# Designing an antibody against a DjlA-domain protein

The binder, an antibody Fv, covered several helices and a connecting loop on a gammaproteobacterial protein containing the co-chaperone DjlA N-terminal domain. This surface mixed charged, polar and hydrophobic side chains. All structures and binding outcomes here were computed, not measured.

Target sequence: MSIASLSGILKIFSGSEPSAEEQAQLAKEVMLMTLARATASDTNIKDIEIEKVREVLLARTGDDFSSSEIRVAANSELYEKAPLDKYLSTSAKQMSSADRVSIAQALAEVIQADGRVSNPEINFFNACVSALGITAAELMGLNGES

Starting design: VH: QVQLQESGAELVRPGASVKLSCKASGYTSTRDIFNWVKQRPGQGLEWIGNINTSNGKTNYNQKFKDKATLTVDKSSNTAYIQLSSPTSEDSAVYYCTRLLRLVLYWGQGTTLTVSA VL: DIQLTQSPALMSASPGEKVTMTCSASSSDIVIYWYQQKPRSSPKPWIYLTSKLASGVPARFSGSGSGTSYSLTISSMEAEDAATYYCQQGSDYPHTFGGGTKLELK

Computed backbone of the complex, before any changes:
């Protein structure tokens, strides 16, 4: 099952029970969805490099997604049905604190890659963190060992 | 833990080129951005510039463009600043900093004294 | 260049007092960091992303602001809070710092 298909997220959001394989991949799917969405042209975020997204995804998931797979995830037809924060909040209910924090860590690494941080990037980061149910205490530990 | 280990204090003659170093440990990435910051005694902080360890790309504060040269050794994750033709105006503490997951971490600083 | 103006340059507070210091920017659409520096020490991360506390920072500290106006607040002054506080923007090159606010225990 390809993580790029987001099948675990689709089943959870639709109210269907994901398979054991889909449940095991959920954190990776959510990470892909989140990082890829940061690259979408209609998110009002500038200067997120797809190659950095690939690098972070490889390091954290073990999967080497192509630029085309990331673009497909970023522009998924899912976003015609509901915004990203709805998919994140629904999926977060089935993820550990460690998995949710890891996604925030990955997003932070992507945002900071060119040495500058913009308000649209921080607004996106804050929206994702909120949707994932990440607490203030967990954010203070964002730079903990992973 | 994130750690930035800077080279030791330097006392140099005017005009004698000097090179300071900063080695990162703990969390490492092939695309680390190292910044250099100057603080003169009793004064505020000035950003000198930064360098990307993966490709060597630099951005300089225009004030320091002819004073500072930033380089990096990828294999050791070590950043360098070379100061050309130092004068008494260059006597300061030089900090390296690293942005890690949106938090800026600071080295202990290197004191440079340029003698009369 | 984005200029950051901190005010006041110097202030005093007694234990238990609420402290507010400001950082005004010459441009909007920036992200503000705050650092605490004590004598003979390097600056320490204190507040990042305008409002989030760095690791180990007491809950009595908060950061807020938007547009061109940002602040650091201590809800109840403690003796250990006496230090110089710097704001910094990392959104545009060159990165710039405010001139600092020195906070003294009264």
């Amino acid at each position: 099952m390809s993580i790029a298909s987001l099948s675990g997220i689709l089943k959870i959001f639709s109210g269907s029970e994901p398979s054991a394989e889909e449940q095991a991949q959920l954190a990776k799917e959510v990470m892909l969805m989140t990082l890829a969405r940061a690259t979408a042209s209609d998110t009002n975020i500038k200067d997120i490099e797809i190659e950095k997204v690939r690098e972070v995804l490889l390091a954290r998931t073990g999967d080497d997604f192509s630029s085309s797979e990331i673009r497909v995830a970023a522009n998924s037809e899912l976003y015609e049905k509901a915004p990203l924060d709805k998919y994140l909040s629904t999926s977060a209910k089935q993820m550990s604190s460690a998995d949710r924090v890891s996604i925030a860590q990955a997003l932070a690494e992507v945002i900071q890659a060119d040495g500058r941080v913009s308000n649209p990037e921080i607004n996106f980061f804050n929206a994702c963190v909120s949707a994932l149910g990440i607490t203030a205490a967990e954010l203070m530990g964002l730079n903990g060992e992973s | 833990q994130v750690q930035l280990q800077e080279s030791g204090a330097e006392l140099v003659r005017p005009g004698a080129s000097v090179k300071l170093s900063c080695k990162a440990s703990g969390y490492t990435s092939t695309r680390d951005i190292f910044n250099w910051v100057k603080q003169r005694p009793g004064q505020g902080l000035e950003w000198i510039g930064n360098i990307n360890t993966s490709n060597g790309k630099t951005n300089y504060n225009q004030k320091f463009k002819d004073k500072a040269t930033l380089t990096v050794d990828k294999s050791s994750n070590t950043a360098y600043i070379q100061l050309s033709s130092p004068t008494s105006e260059d006597s300061a503490v030089y900090y390296c900093t690293r942005l890690l997951r949106l938090v800026l971490y600071w080295g202990q600083g290197t004191t440079l004294t340029v003698s009369a | 260049d984005i200029q950051l103006t901190q005010s006041p340059a110097l202030m005093s507070a007694s234990p238990g007092e609420k402290v507010t210091m400001t950082c005004s920017a010459s441009s909007s659409d920036i992200v503000i960091y705050w650092y605490q520096q004590k004598p003979r020490s390097s600056p320490k991360p204190w507040i990042y992303l305008t409002s989030k506390l760095a690791s180990g920072v007491p809950a009595r500290f908060s950061g807020s602001g938007s547009g061109t106006s940002y602040s650091l607040t201590i809800s109840s002054m403690e003796a250990e809070d006496a230090a110089t506080y710097y704001c910094q923007q990392g959104s545009d090159y060159p990165h710039t710092f405010g001139g600092g606010t020195k906070l003294e225990l009264k």

Numbering runs sequentially along each chain. Antibody residues are marked heavy or light, and unmarked residues belong to the target.

## Variant 1

Predicted binding strength for light D29→T + K52→S + L53→I seemed lower than for the starting design. Light T29 still hydrogen-bonded to N119, backbone to backbone, but light S52 lost the lysine's packing on F125 and hydrogen bond to N126, plausibly because serine was too short. Heavy L100 also let go of N143.

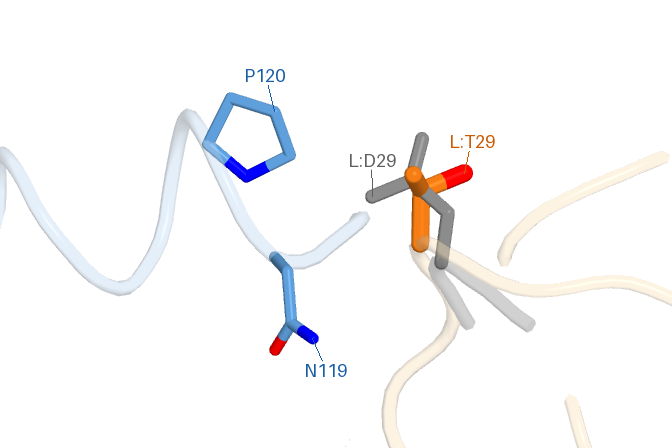
Light D29→T beside target N119 and P120, with the old side chain gray, the new one orange and target residues blue. The close-ups each come from a single predicted structure, whose polar contacts are dashed; the text goes by what most predictions agree on, which may be fewer bonds.

## Variant 2

Against the target, heavy T30→S + Y105→F + light Y48→D + Y93→R was predicted to perform far worse than the starting design. No reliable binding arrangement emerged, so the cause was unclear. Light Y48 had hydrogen-bonded to the L139 backbone, and light Y93 had rested on R116, which an arginine might repel.

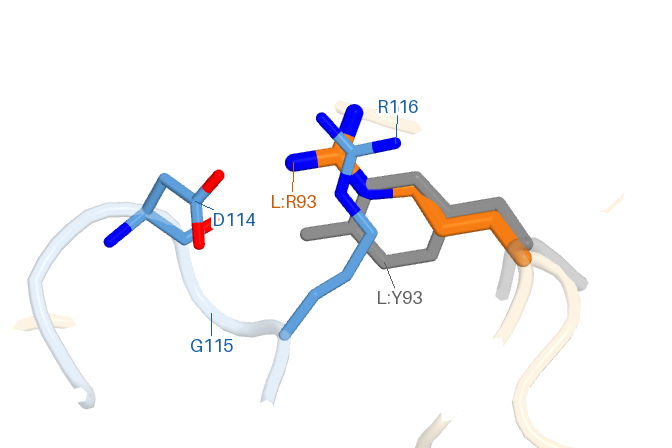
Light Y93→R laid onto the earlier design's pose, with target D114, G115 and R116.

## Variant 3

Heavy Y27→W + L99→F + R101→G + light L53→A bound worse than the starting design, the prediction suggested. Heavy G101 kept its backbone hydrogen bond to Q112 but, lacking a side chain, lost the E109 salt bridge and the packing around Q105 and A108. The bulkier heavy W27 and F99 also made less contact than their predecessors.

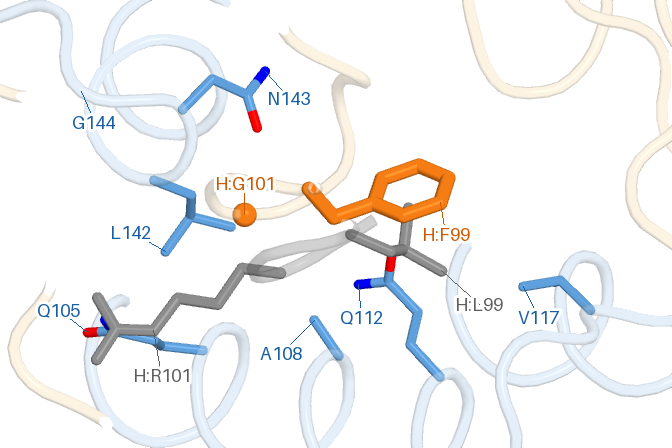
Heavy R101→G and L99→F with target Q105, A108, Q112 and N143.

## Variant 4

Modelled binding strength for heavy R31→K + R101→Y + light G90→N was higher than for the starting design, and these edits were carried forward. In CDR-H3, heavy R101 had paired with E109 but sat near the like-charged R60. Tyrosine hydrogen-bonded to R60 instead and packed against Q105, A108, E109, L139 and M140, so relief of repulsion may have helped. Heavy K31 preserved a salt bridge to E55, and light N90 a backbone bond to V117.

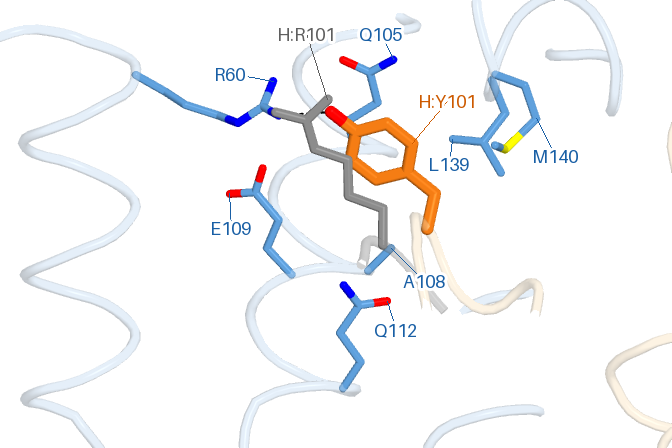
Heavy R101→Y among target R60, Q105, A108, E109, L139 and M140.

## Variant 5

The heavy Y27→V + Y105→D + light V31→T form performed, in the prediction, on a par with the best design so far, and was not kept. Heavy position 105 lost M140, and light position 31 retained I122 while releasing V117, S118 and N119. New contacts, including heavy V103 on M140, may have compensated.

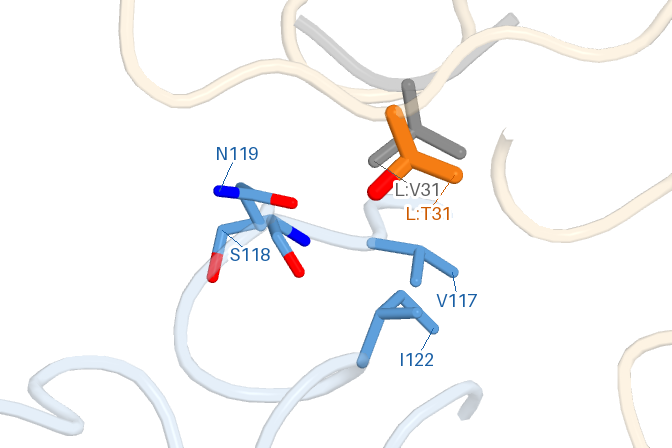
Light V31→T beside target V117, S118, N119 and I122.

## Variant 6

Light S55→K + Y93→L was predicted to bind better than variant 4 and became the best design so far. In CDR-L2, light S55 had only grazed the target, whereas the longer, positive lysine formed a salt bridge with E145 and a hydrogen bond to the S146 backbone. That may have outweighed the hydrogen bond to the D114 backbone given up by light L93, which still packed on R116.

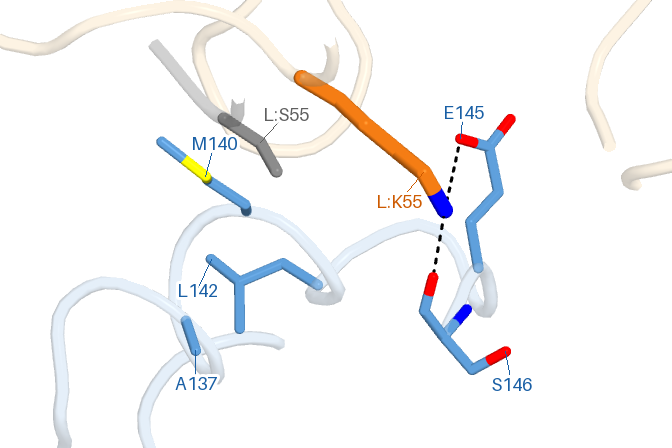
Light S55→K near target L142, E145 and S146.

## Variant 7

Computed binding strength for light Y48→K + L53→W + L93→F fell far below that of variant 6. Light W53 gained packing on F125 and L139, and light F93 on G115, while light K48 held no lasting contact. However, the antibody shifted, pulling heavy I33 off D114 and G115. The added bulk may have displaced it.

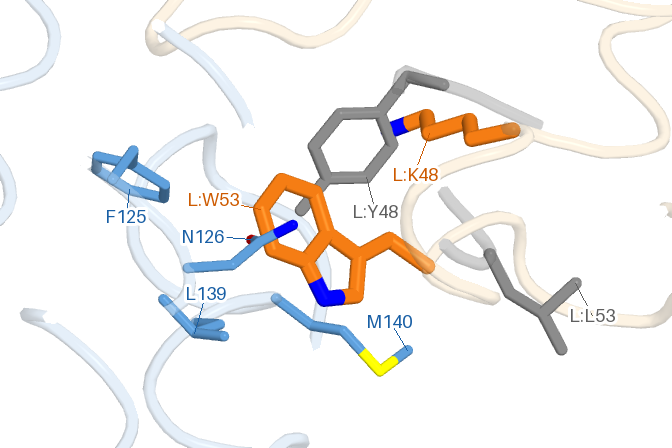
Light L53→W and Y48→K with target F125, N126, L139 and M140.

## Variant 8

Against the target, heavy K31→I + L104→P + light I30→V + L93→Y was predicted to outperform variant 6, and all these edits were kept. Heavy I31 traded the E55 salt bridge for hydrophobic packing on V56 and A113. Its CDR-H1 neighbours joined in, heavy S29 hydrogen-bonding to E109 and heavy T30 packing on V56 and A59. This closer fit may explain the gain, although light Y93 also restored the D114 backbone bond. Light V30 kept its bond to N119, and heavy P104 made no steady contact.

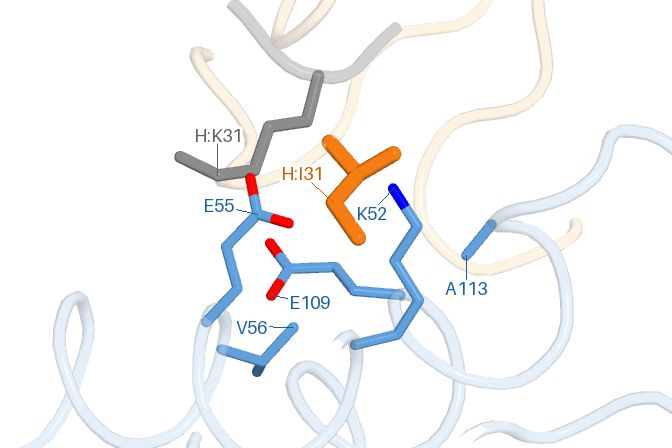
Heavy K31→I among target K52, E55, V56, E109 and A113.

## Variant 9

Heavy L102→M + light D92→E was expected to bind worse than variant 8. Heavy L102 had sat against A108, V117 and F125; methionine added I111 and Q112 but lost V117. Light E92 kept the R116 salt bridge. Both replacements were more flexible, a possible cost, but the contacts gave no clear explanation.

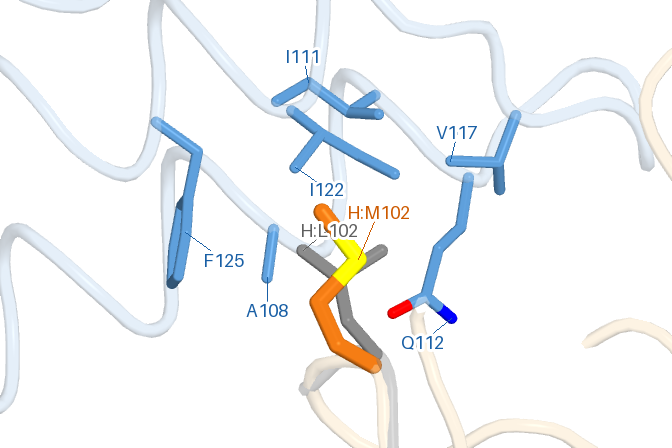
Heavy L102→M among target A108, I111, Q112, V117 and F125.

## Variant 10

Predicted binding strength for light L49→V + K55→G + N90→R + Y93→R was far lower than for variant 8. Light R93 put a positive charge beside R116, a likely source of repulsion, and light R90 lost the side-chain fit against V117. Light V49 still reached I122, and light K55 had already lost its target contacts before becoming glycine.

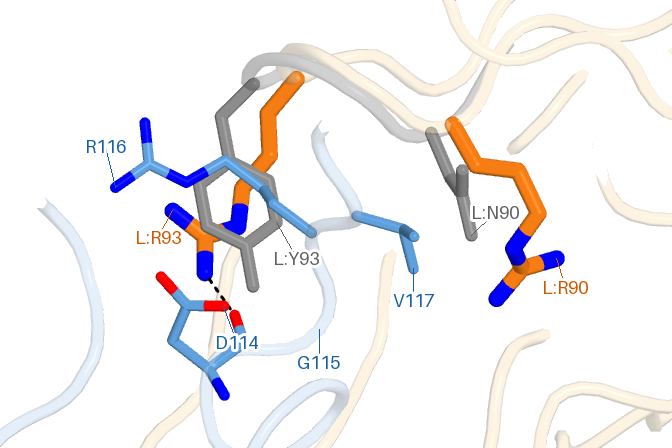
Light Y93→R and N90→R beside target D114, G115, R116 and V117.

## Variant 11

The heavy S29→G + light N90→L form performed worse than variant 8 in the model. Without the serine hydroxyl, heavy position 29 lost its hydrogen bond to E109, and heavy T30 released E109 and V56, suggesting a loosened CDR-H1. Light L90 kept the backbone bond to V117 but no longer packed there.

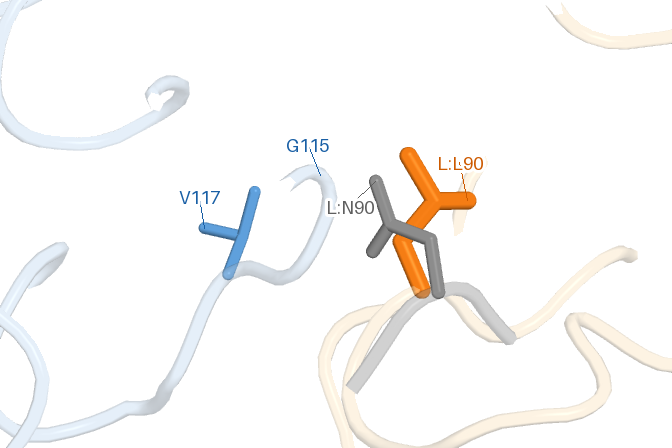
Light N90→L beside target G115 and V117.

## Variant 12

Heavy S54→F + L102→S + light K52→L was predicted to bind far worse than variant 8. Small, polar heavy S102 hydrogen-bonded to Q112 but abandoned A108, V117 and F125, probably leaving that hydrophobic pocket unfilled. Heavy F54 gained packing on E55, but CDR-H1 lost contacts with V56 and A113, and light L52 made none that lasted.

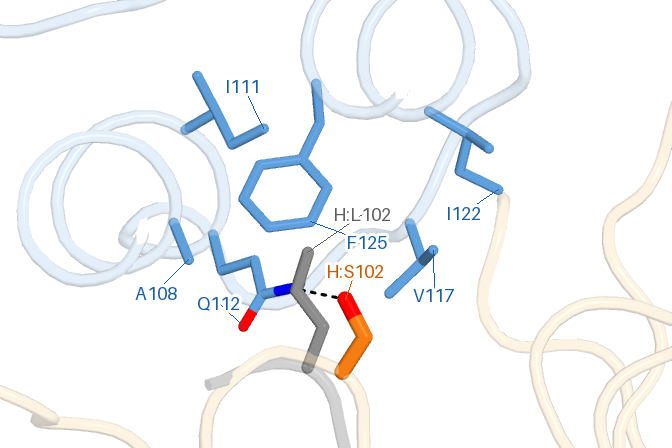
Heavy L102→S among target A108, Q112, V117 and F125.

## Variant 13

Modelled binding strength for heavy S54→N + Y101→S + L102→I + light N90→E was far below that of variant 8. No dependable placement was found, leaving no new contacts to read. Removing the ring at heavy position 101 while changing the branching at heavy position 102 may have undermined the fit of CDR-H3.

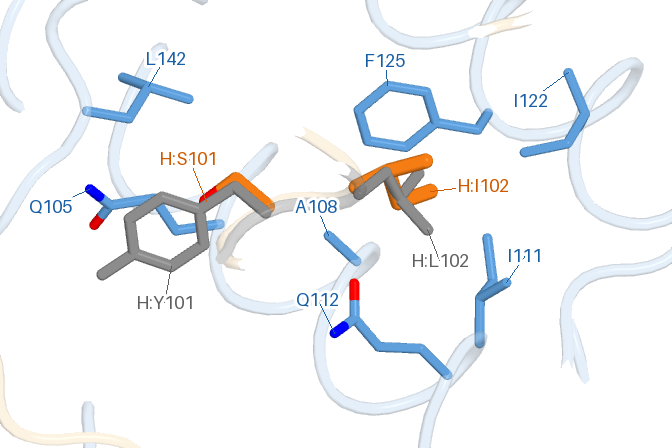
Heavy Y101→S and L102→I with target Q105, A108, Q112 and F125.

## Variant 14

Against the target, heavy Y27→L + light S91→M was predicted to perform about as well as variant 8, which stayed in place. Both edits removed hydroxyls, and with them hydrogen bonds to the backbones of M140 and V117, respectively. Those bonds were apparently dispensable, or offset by heavy I31 packing on E55.

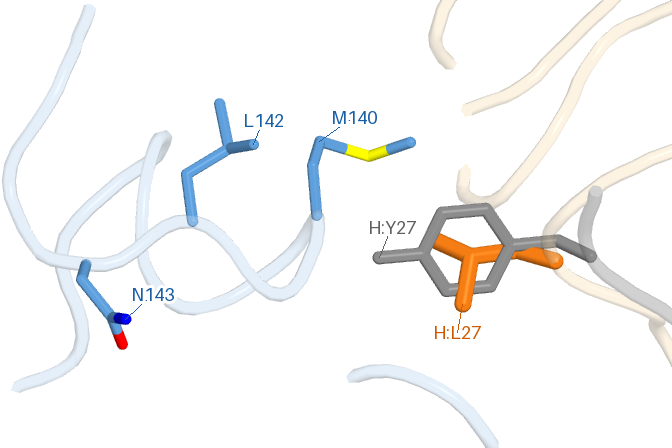
Heavy Y27→L near target M140, L142 and N143.

## Variant 15

Heavy N50→H + L102→F + Y105→M bound worse than variant 8, according to the prediction. Heavy F102 extended its packing to I111, Q112 and I122, and heavy H50 reached G115. Yet heavy position 105 lost M140, heavy S29 lost E109 and heavy I33 lost D114. The larger ring may have filled the pocket at the expense of the surrounding fit.

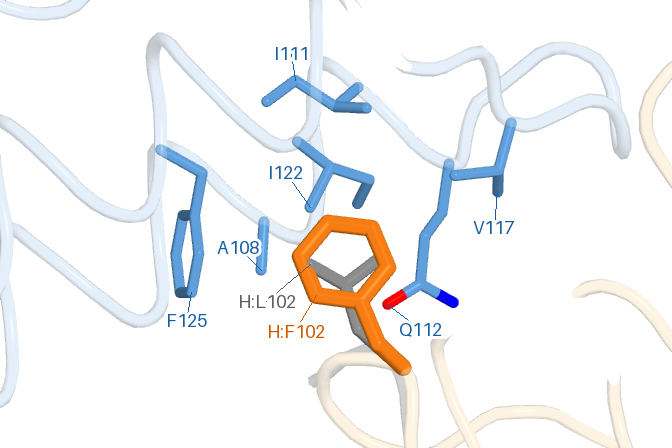
Heavy L102→F among target A108, I111, V117, I122 and F125.

## Variant 16

Computed binding strength for heavy S29→Y + light Y93→I seemed lower than for variant 8. Heavy Y29 only brushed E109, where serine had hydrogen-bonded. Light I93 lost the D114 backbone bond and most of its contact with G115 and R116. Leucine had packed on R116 from this position, so side-chain shape may have mattered.

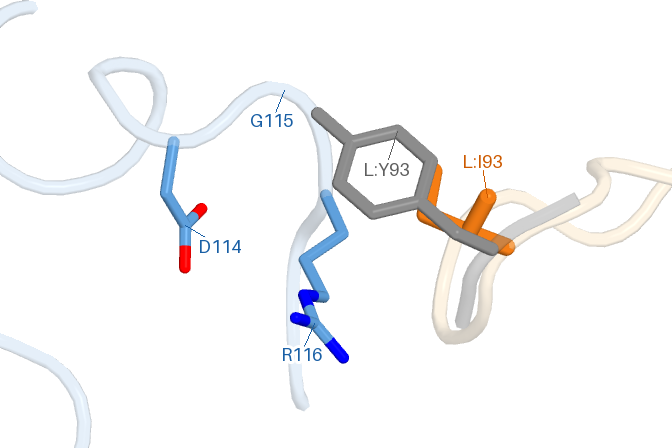
Light Y93→I beside target D114, G115 and R116.

## Variant 17

The heavy L100→V + Y101→L form was predicted to perform on a par with variant 8 and was not adopted. Heavy V100 left M140. Heavy L101 gave up the R60 hydrogen bond but packed on target V101, A104, Q105 and L139, suggesting that another sizeable, uncharged side chain could serve. Heavy I31 gained a backbone bond to E109 as heavy S29 lost its own bond there.

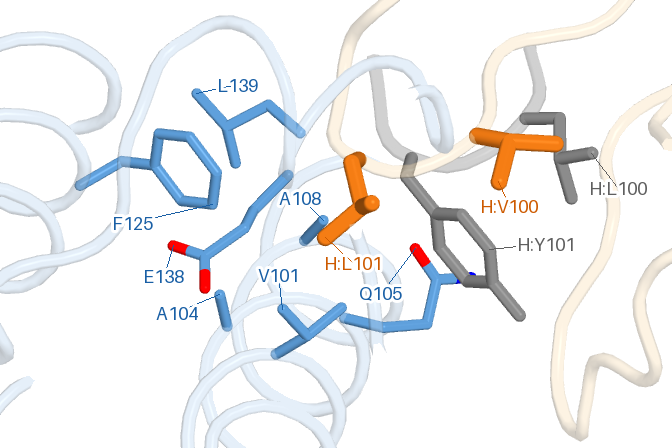
Heavy Y101→L and L100→V with target V101, A104, Q105 and L139.

## The final design

Variant 8 was the overall best, predicted to bind far better than the start, with a confidently modelled interface. It carried heavy R31→I + R101→Y + L104→P + light I30→V + S55→K + G90→N.

Final design: VH: QVQLQESGAELVRPGASVKLSCKASGYTSTIDIFNWVKQRPGQGLEWIGNINTSNGKTNYNQKFKDKATLTVDKSSNTAYIQLSSPTSEDSAVYYCTRLLYLVPYWGQGTTLTVSA VL: DIQLTQSPALMSASPGEKVTMTCSASSSDVVIYWYQQKPRSSPKPWIYLTSKLAKGVPARFSGSGSGTSYSLTISSMEAEDAATYYCQQNSDYPHTFGGGTKLELK

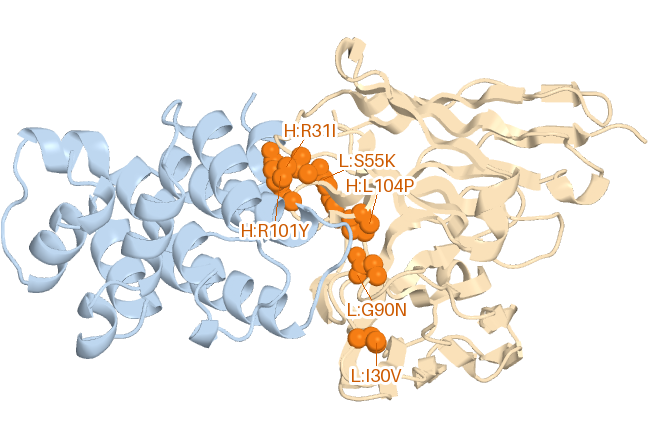
The final complex, with the target pale blue, the binder pale orange and side chains differing from the start as orange spheres.

## What this target wants

Because edits always came in groups, preferences at single positions remained inferences. The predictions favored a CDR-H3 anchored on Q112, with leucine at heavy position 102 against A108, V117 and F125, and a sizeable uncharged residue, tyrosine or leucine, at heavy position 101. In CDR-H1, they favored small hydroxyl side chains at heavy positions 29 and 30 near E109, and isoleucine at heavy position 31 on V56 and A113.

Along the target's D114–N119 stretch, they favored hydrogen bonds to the backbone, with light N90 against V117, acidic light D92 paired with R116, and light Y93 lying over G115 and R116. They disfavored positive charge near R60 or R116, glycine or serine at heavy position 101, and every replacement tried for heavy L102. Added bulk was no reliable gain when it came with lost contacts elsewhere.